The target is the bacterial large ribosomal subunit protein uL22.

Target sequence: MPLRERGEALKNETPHTYALARARYVRMSPRKVRRVVDLIRGKSLEEARAILRYTPHRAARVVAKVLESAAANGINDDRKNMLEDRMYVKAAFVDEGPALKRALPRARGSAHMIKKRTSHITIVVGEKNG

Starting binder: QELRYFFEIQRGDIIYYILITIEIEDDGTITIRVPISDNNGNRRTYVYTLGPDGSIEEEEEDDD

All structures, and all effects of mutations on binding, are computed rather than measured.

## Step 1

What happens when binder arginine 4 goes to tyrosine and proline 35 to leucine?

Result: The modelled interaction gets much stronger, and this becomes the working design. Arg4 sat against the target's similarly charged Arg22; Tyr4 removes that likely repulsion and rests on target Leu20. Leu35 keeps proline's contacts with target Phe93 and Asp95 and may suit a strand better. Neither mutation can be credited alone.

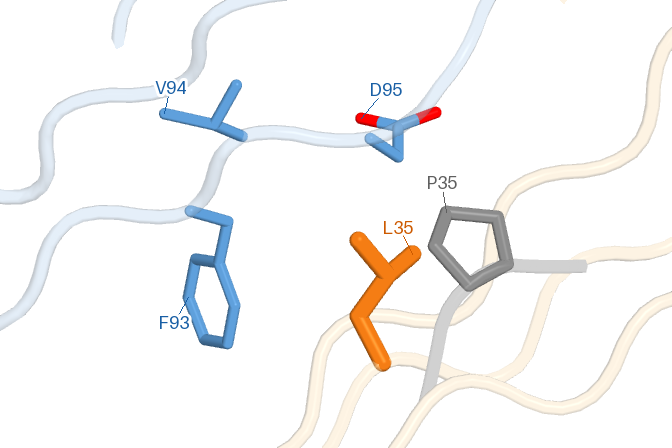
Proline 35 to leucine, old side chain gray and new orange, with target Phe93, Val94 and Asp95 in blue. Only one of the repeated predictions is pictured each time, with dashes for its possible hydrogen bonds; the text follows the consensus of the predictions, so the two can differ.

## Step 2

What about glutamate 2 to aspartate, isoleucine 18 to leucine and arginine 33 to valine?

Result: This variant underperforms the working design in silico. Asp2 keeps the salt bridges to target Arg22 and Arg24, and position 18 stays peripheral. The likelier cost is Val33, which gives up a salt bridge to target Asp95 and a hydrogen bond to Glu96's backbone. The binder also shifts.

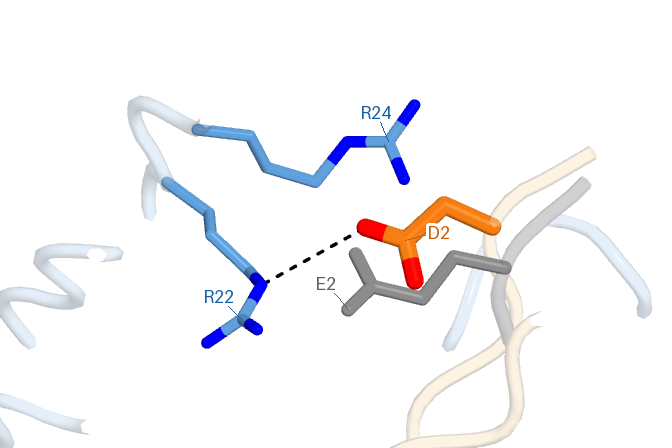
Glutamate 2 to aspartate, with target Arg22 and Arg24.

## Step 3

How does the binder fare with tyrosine 4 to phenylalanine and leucine 19 to alanine?

Result: The pair is predicted to destabilize the complex greatly. Phe4 touches target Leu20, Arg22 and Thr122, but the small Ala19 loses Thr122 and reaches only Phe93. The binder moves, breaking its Arg33 bridge to target Asp95. Lost bulk at position 19 is a plausible cause.

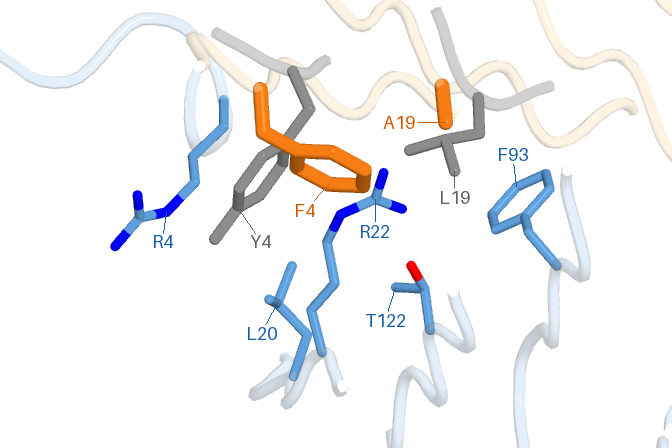
Tyrosine 4 to phenylalanine and leucine 19 to alanine, with target Leu20, Arg22, Phe93 and Thr122.

## Step 4

What follows from tyrosine 4 to glutamine, glutamate 8 to leucine and leucine 35 to lysine?

Result: The modelled interaction gets far weaker, with no reliable binding arrangement. Leu8 cannot form glutamate's salt bridge to target Lys90, and polar side chains replace those resting on target Leu20 and Phe93. Any of these could contribute.

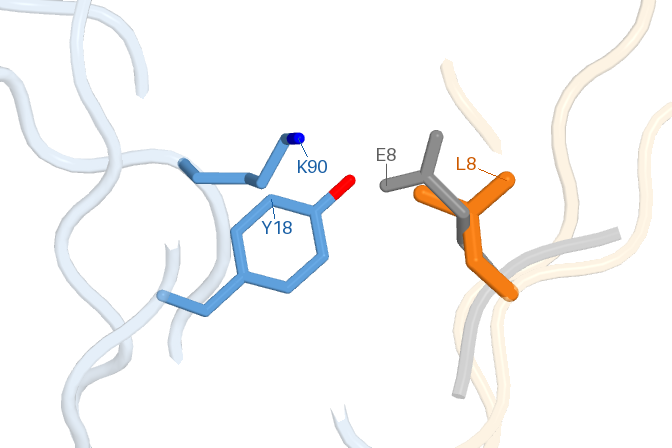
Glutamate 8 to leucine, overlaid on the earlier pose, with target Tyr18 and Lys90.

## Step 5

What does glutamate 61 to glutamine do?

Result: Predicted binding is about the same, so Glu61 stays. This loop residue lies near the target's negative Glu96. Glutamine removes the like charge but only grazes Asp95 and Glu96, apparently gaining little.

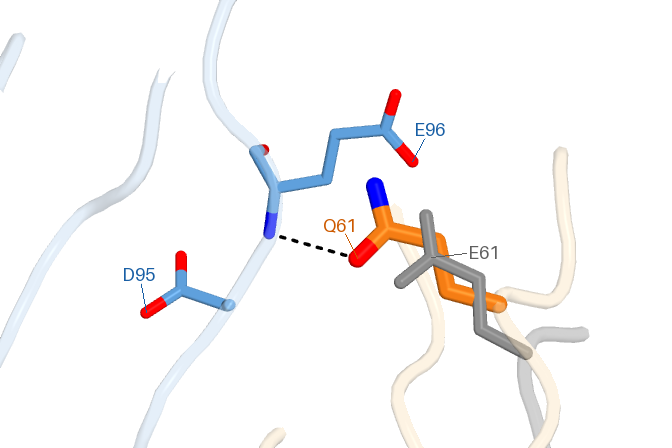
Glutamate 61 to glutamine, with target Asp95 and Glu96.

## Step 6

And tyrosine 5 to methionine?

Result: The variant ties in silico and is not kept. Neither side chain holds a lasting contact with the target, which probably explains the tie.

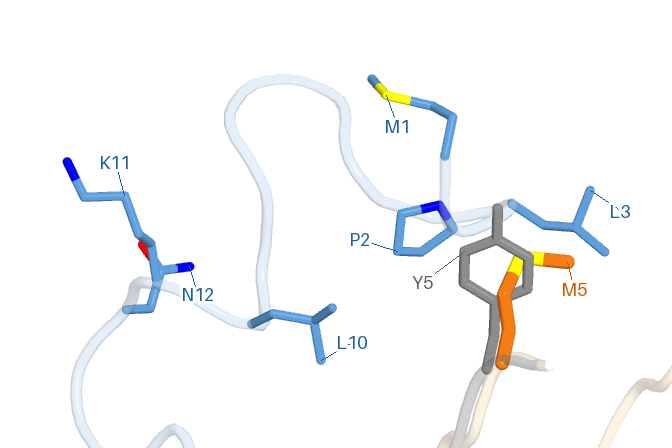
Tyrosine 5 to methionine, with target residues including Leu10, Lys11 and Asn12.

## Step 7

What is the effect of leucine 19 to threonine?

Result: The variant underperforms badly in silico and cannot be placed with confidence. Leu19 lies against target Phe93 and Thr122. Shorter and more polar, threonine probably covers that patch poorly, in keeping with the alanine variant of step 3.

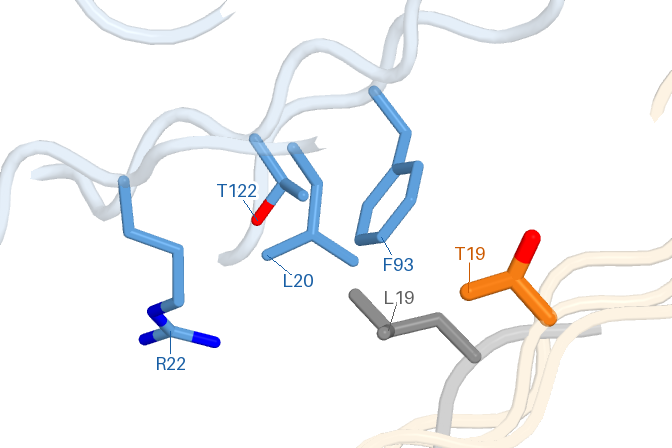
Leucine 19 to threonine, with target Leu20, Arg22, Phe93 and Thr122.

## Step 8

How do tyrosine 5 to tryptophan and arginine 43 to glutamate fare together?

Result: They are predicted to destabilize the complex markedly. Trp5 gains contact with target Leu10, and Glu43 trades a like-charge encounter with target Arg34 for salt bridges to Arg34 and Arg41. The binder shifts, but these attractive-looking contacts do not explain the loss.

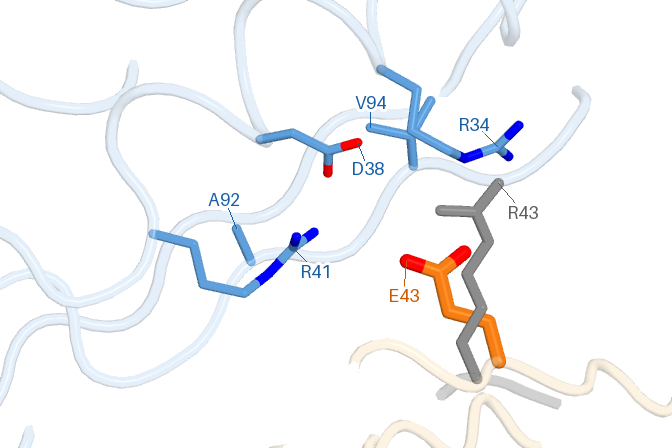
Arginine 43 to glutamate, with target Arg34, Asp38 and Arg41.

## Step 9

What comes of threonine 21 to valine?

Result: It outperforms the working design in silico and is carried forward. Thr21 only brushed target Arg22; Val21 packs against it, as binder Tyr4 now does too. Swapping a hydroxyl for a methyl probably suits the hydrocarbon stretch of that arginine.

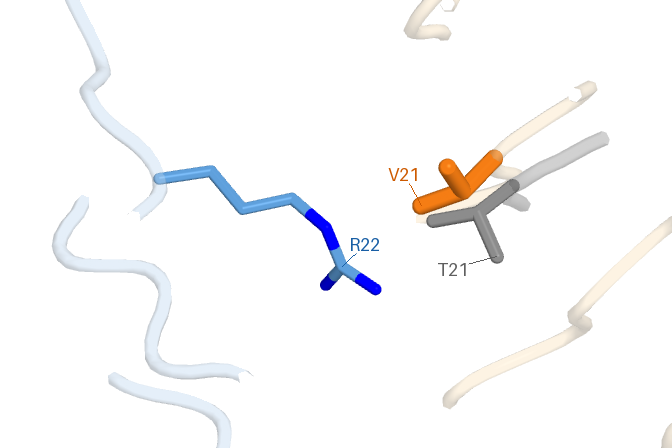
Threonine 21 to valine, with target Arg22.

## Step 10

What about arginine 43 to serine with aspartate 63 to leucine?

Result: The modelled interaction holds steady, and neither mutation is kept. Position 43 lets go of target Arg34, losing both packing and a like-charge pairing. Leu63, where aspartate hardly reached, leans on Arg34 and hydrogen-bonds to it through the binder's backbone. The effects may cancel.

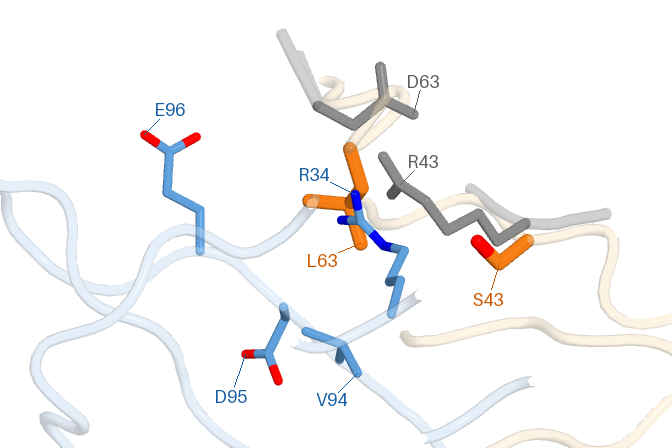
Aspartate 63 to leucine and arginine 43 to serine, with target Arg34, Val94, Asp95 and Glu96.

## Step 11

How does the binder respond to glutamate 8 to asparagine?

Result: The modelled interaction becomes much weaker, and no dependable pose emerges. Glu8 lies against target Lys90 and forms a salt bridge with it. Asparagine is shorter and neutral, suggesting that charge, reach or both matter here.

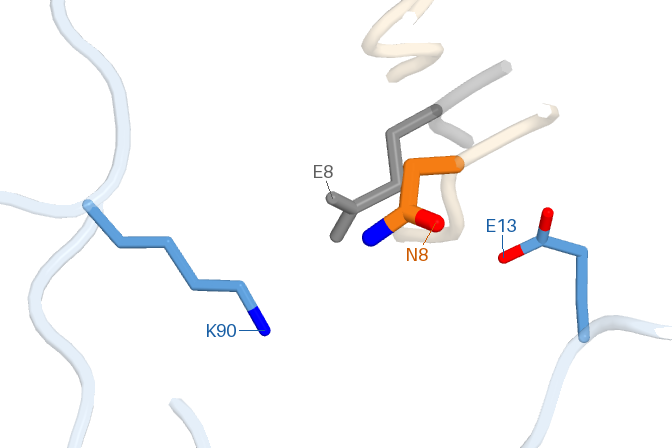
Glutamate 8 to asparagine, with target Glu13 and Lys90.

## Step 12

What does isoleucine 14 to threonine do?

Result: Predicted stability is essentially unchanged, and Ile14 stays. Neither residue engages the target consistently. Binder Asp64 picks up contact with target Arg31, without evident benefit.

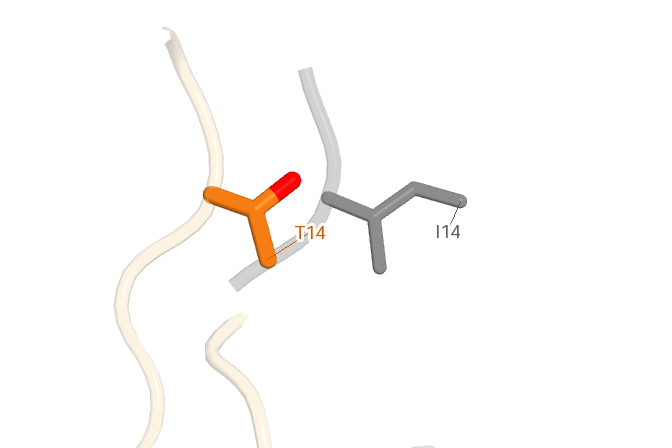
Isoleucine 14 to threonine, with no target residue near enough to draw.

## Step 13

And glutamate 61 to aspartate?

Result: It matches the working design in silico and is set aside. In that design Glu61 now touches target Glu96 and hydrogen-bonds to its backbone. The shorter aspartate loses both contacts and keeps the like charge, though a salt bridge from binder Asp63 to target Arg34 may compensate.

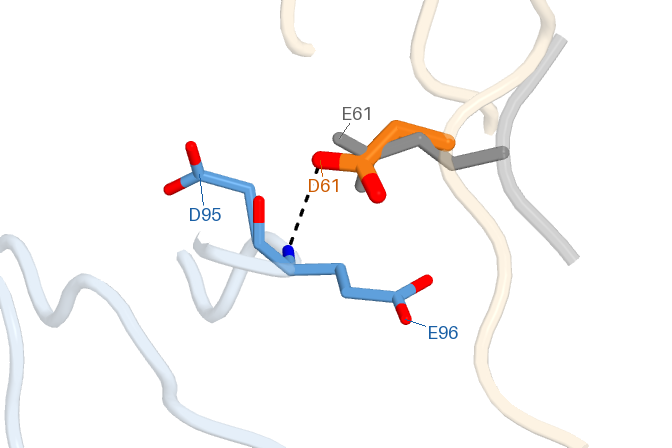
Glutamate 61 to aspartate, with target Asp95 and Glu96.

## Step 14

What if the charge is reversed, with glutamate 61 to arginine?

Result: The modelled interaction again stays level, so Glu61 remains. Despite its complementary charge, Arg61 scarcely meets target Glu96 and loses the hydrogen bond. Binder Asp63 again pairs with target Arg34.

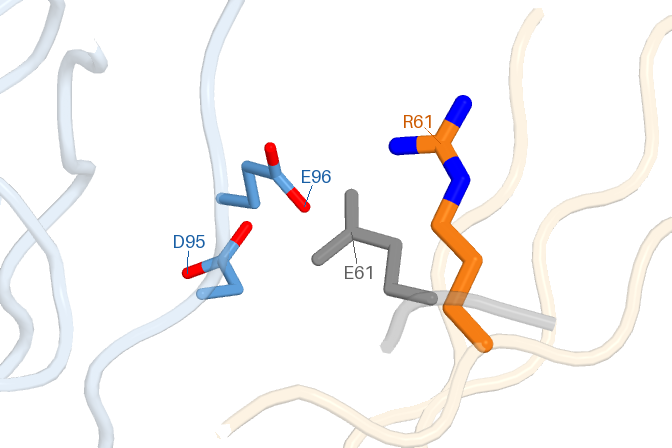
Glutamate 61 to arginine, with target Asp95 and Glu96.

## Step 15

How does glutamate 61 to glutamine fare in the current working design?

Result: It is predicted to stabilize the complex and is adopted. Gln61 preserves the packing on target Glu96 and the hydrogen bond to its backbone, presumably without the repulsion. The same mutation was neutral in step 5, before Val21, when glutamine made neither contact firmly, so its value seems to depend on context.

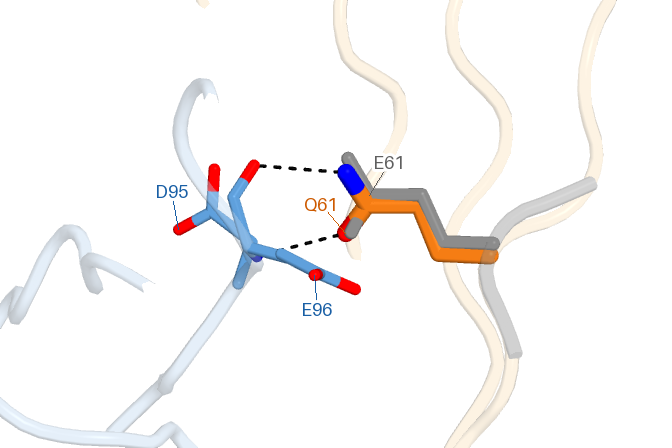
Glutamate 61 to glutamine, with target Asp95 and Glu96.

## Step 16

What follows from leucine 19 to serine and arginine 33 to asparagine?

Result: The variant underperforms by a wide margin in silico, and its placement is uncertain. Serine lacks the bulk that leucine sets against target Phe93 and Thr122, while asparagine cannot replace arginine's salt bridge to target Asp95. Both may contribute.

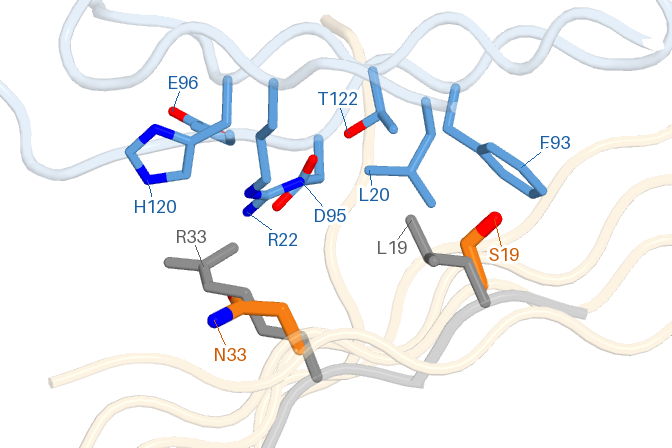
Arginine 33 to asparagine and leucine 19 to serine, overlaid on the earlier pose, with target Phe93, Asp95, Glu96 and Thr122.

## Step 17

What happens with tyrosine 4 to proline, leucine 35 to tyrosine and serine 37 to glutamine?

Result: The modelled interaction weakens sharply. Tyr35 adds hydrogen bonds to target Arg22 and Asp95, and Gln37 adds one to the backbone of target Ala92. However, Pro4 keeps only target Leu20, losing Arg22, and binder contacts with target Arg34 fall away. Proline may distort its strand, though its effect is not isolated.

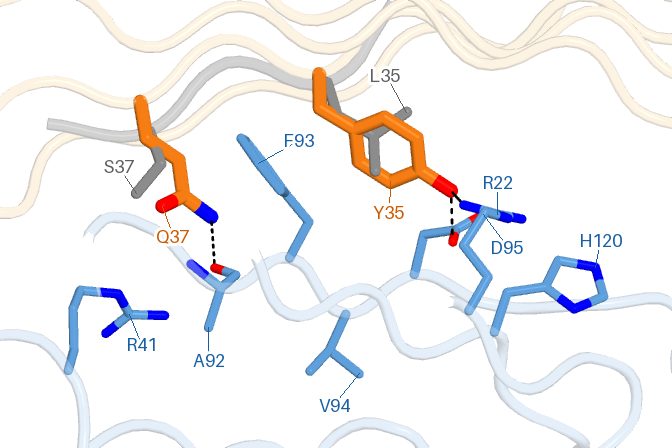
Leucine 35 to tyrosine and serine 37 to glutamine, with target Arg22, Ala92, Phe93 and Asp95.

## Step 18

What about tyrosine 17 to tryptophan, glutamate 58 to alanine and aspartate 63 to glutamine?

Result: The modelled interaction gets stronger, and all three join the working design. Tyr17 lay on target Lys90 and Ala91, whereas Trp17 covers Ala91 and Phe93. Position 58 has no lasting contact either way, and Gln63 loses a backbone hydrogen bond to target Arg34. The larger ring is a plausible source of the gain, but is not tested alone.

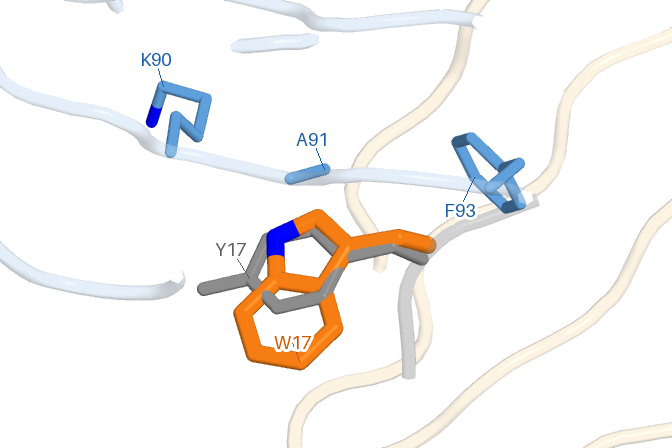
Tyrosine 17 to tryptophan, with target Lys90, Ala91 and Phe93.

## Step 19

How do glutamate 2 to tryptophan and glutamate 8 to histidine fare?

Result: They are predicted to destabilize the complex severely, leaving no trustworthy pose. Glu2 formed salt bridges with target Arg22 and Arg24, and Glu8 with target Lys90. Neither replacement is negatively charged, which probably accounts for the loss.

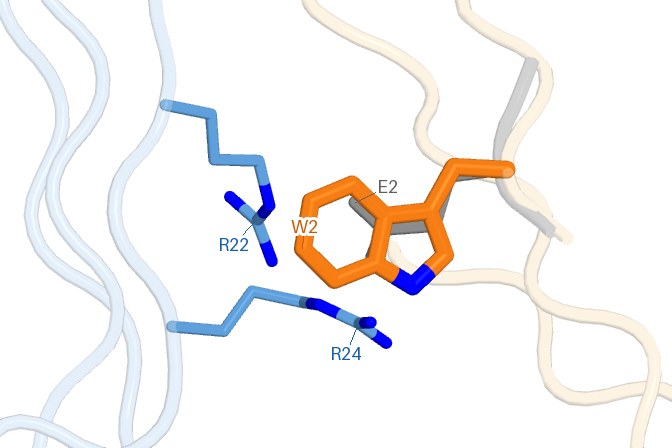
Glutamate 2 to tryptophan, overlaid on the earlier pose, with target Arg22 and Arg24.

## Which design comes out best?

The design from step 18 far outperforms the starting binder in silico. It carries Tyr4, Trp17, Val21, Leu35, Ala58, Gln61 and Gln63, and its interface is predicted with confidence.

Final binder: QELYYFFEIQRGDIIYWILIVIEIEDDGTITIRVLISDNNGNRRTYVYTLGPDGSIEAEEQDQD

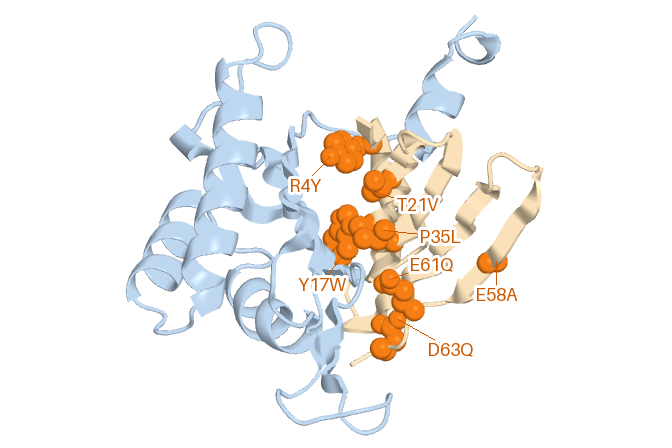
The final complex, target pale blue and binder pale orange, with side chains that differ from the start as orange spheres.

## What does this target want?

The predictions favor hydrophobic cover for the target's strands. Binder Phe6, Trp17, Leu19 and Leu35 surround target Phe93, while binder Tyr4 and Val21 lie against target Arg22. Around that core they favor complementary charges: binder Glu8 for target Lys90, acids at positions 2 and 23 for the target's Arg22 and Arg24 patch, and binder Arg33 for target Asp95. Neutral glutamine suits position 61 when it reaches the backbone of target Glu96.

They disfavor small or polar residues at position 19 and loss of the acid at position 8. Combined mutations also caution against proline at position 4 and replacing Arg33. Extra salt bridges or hydrogen bonds alone do not ensure stronger predicted binding.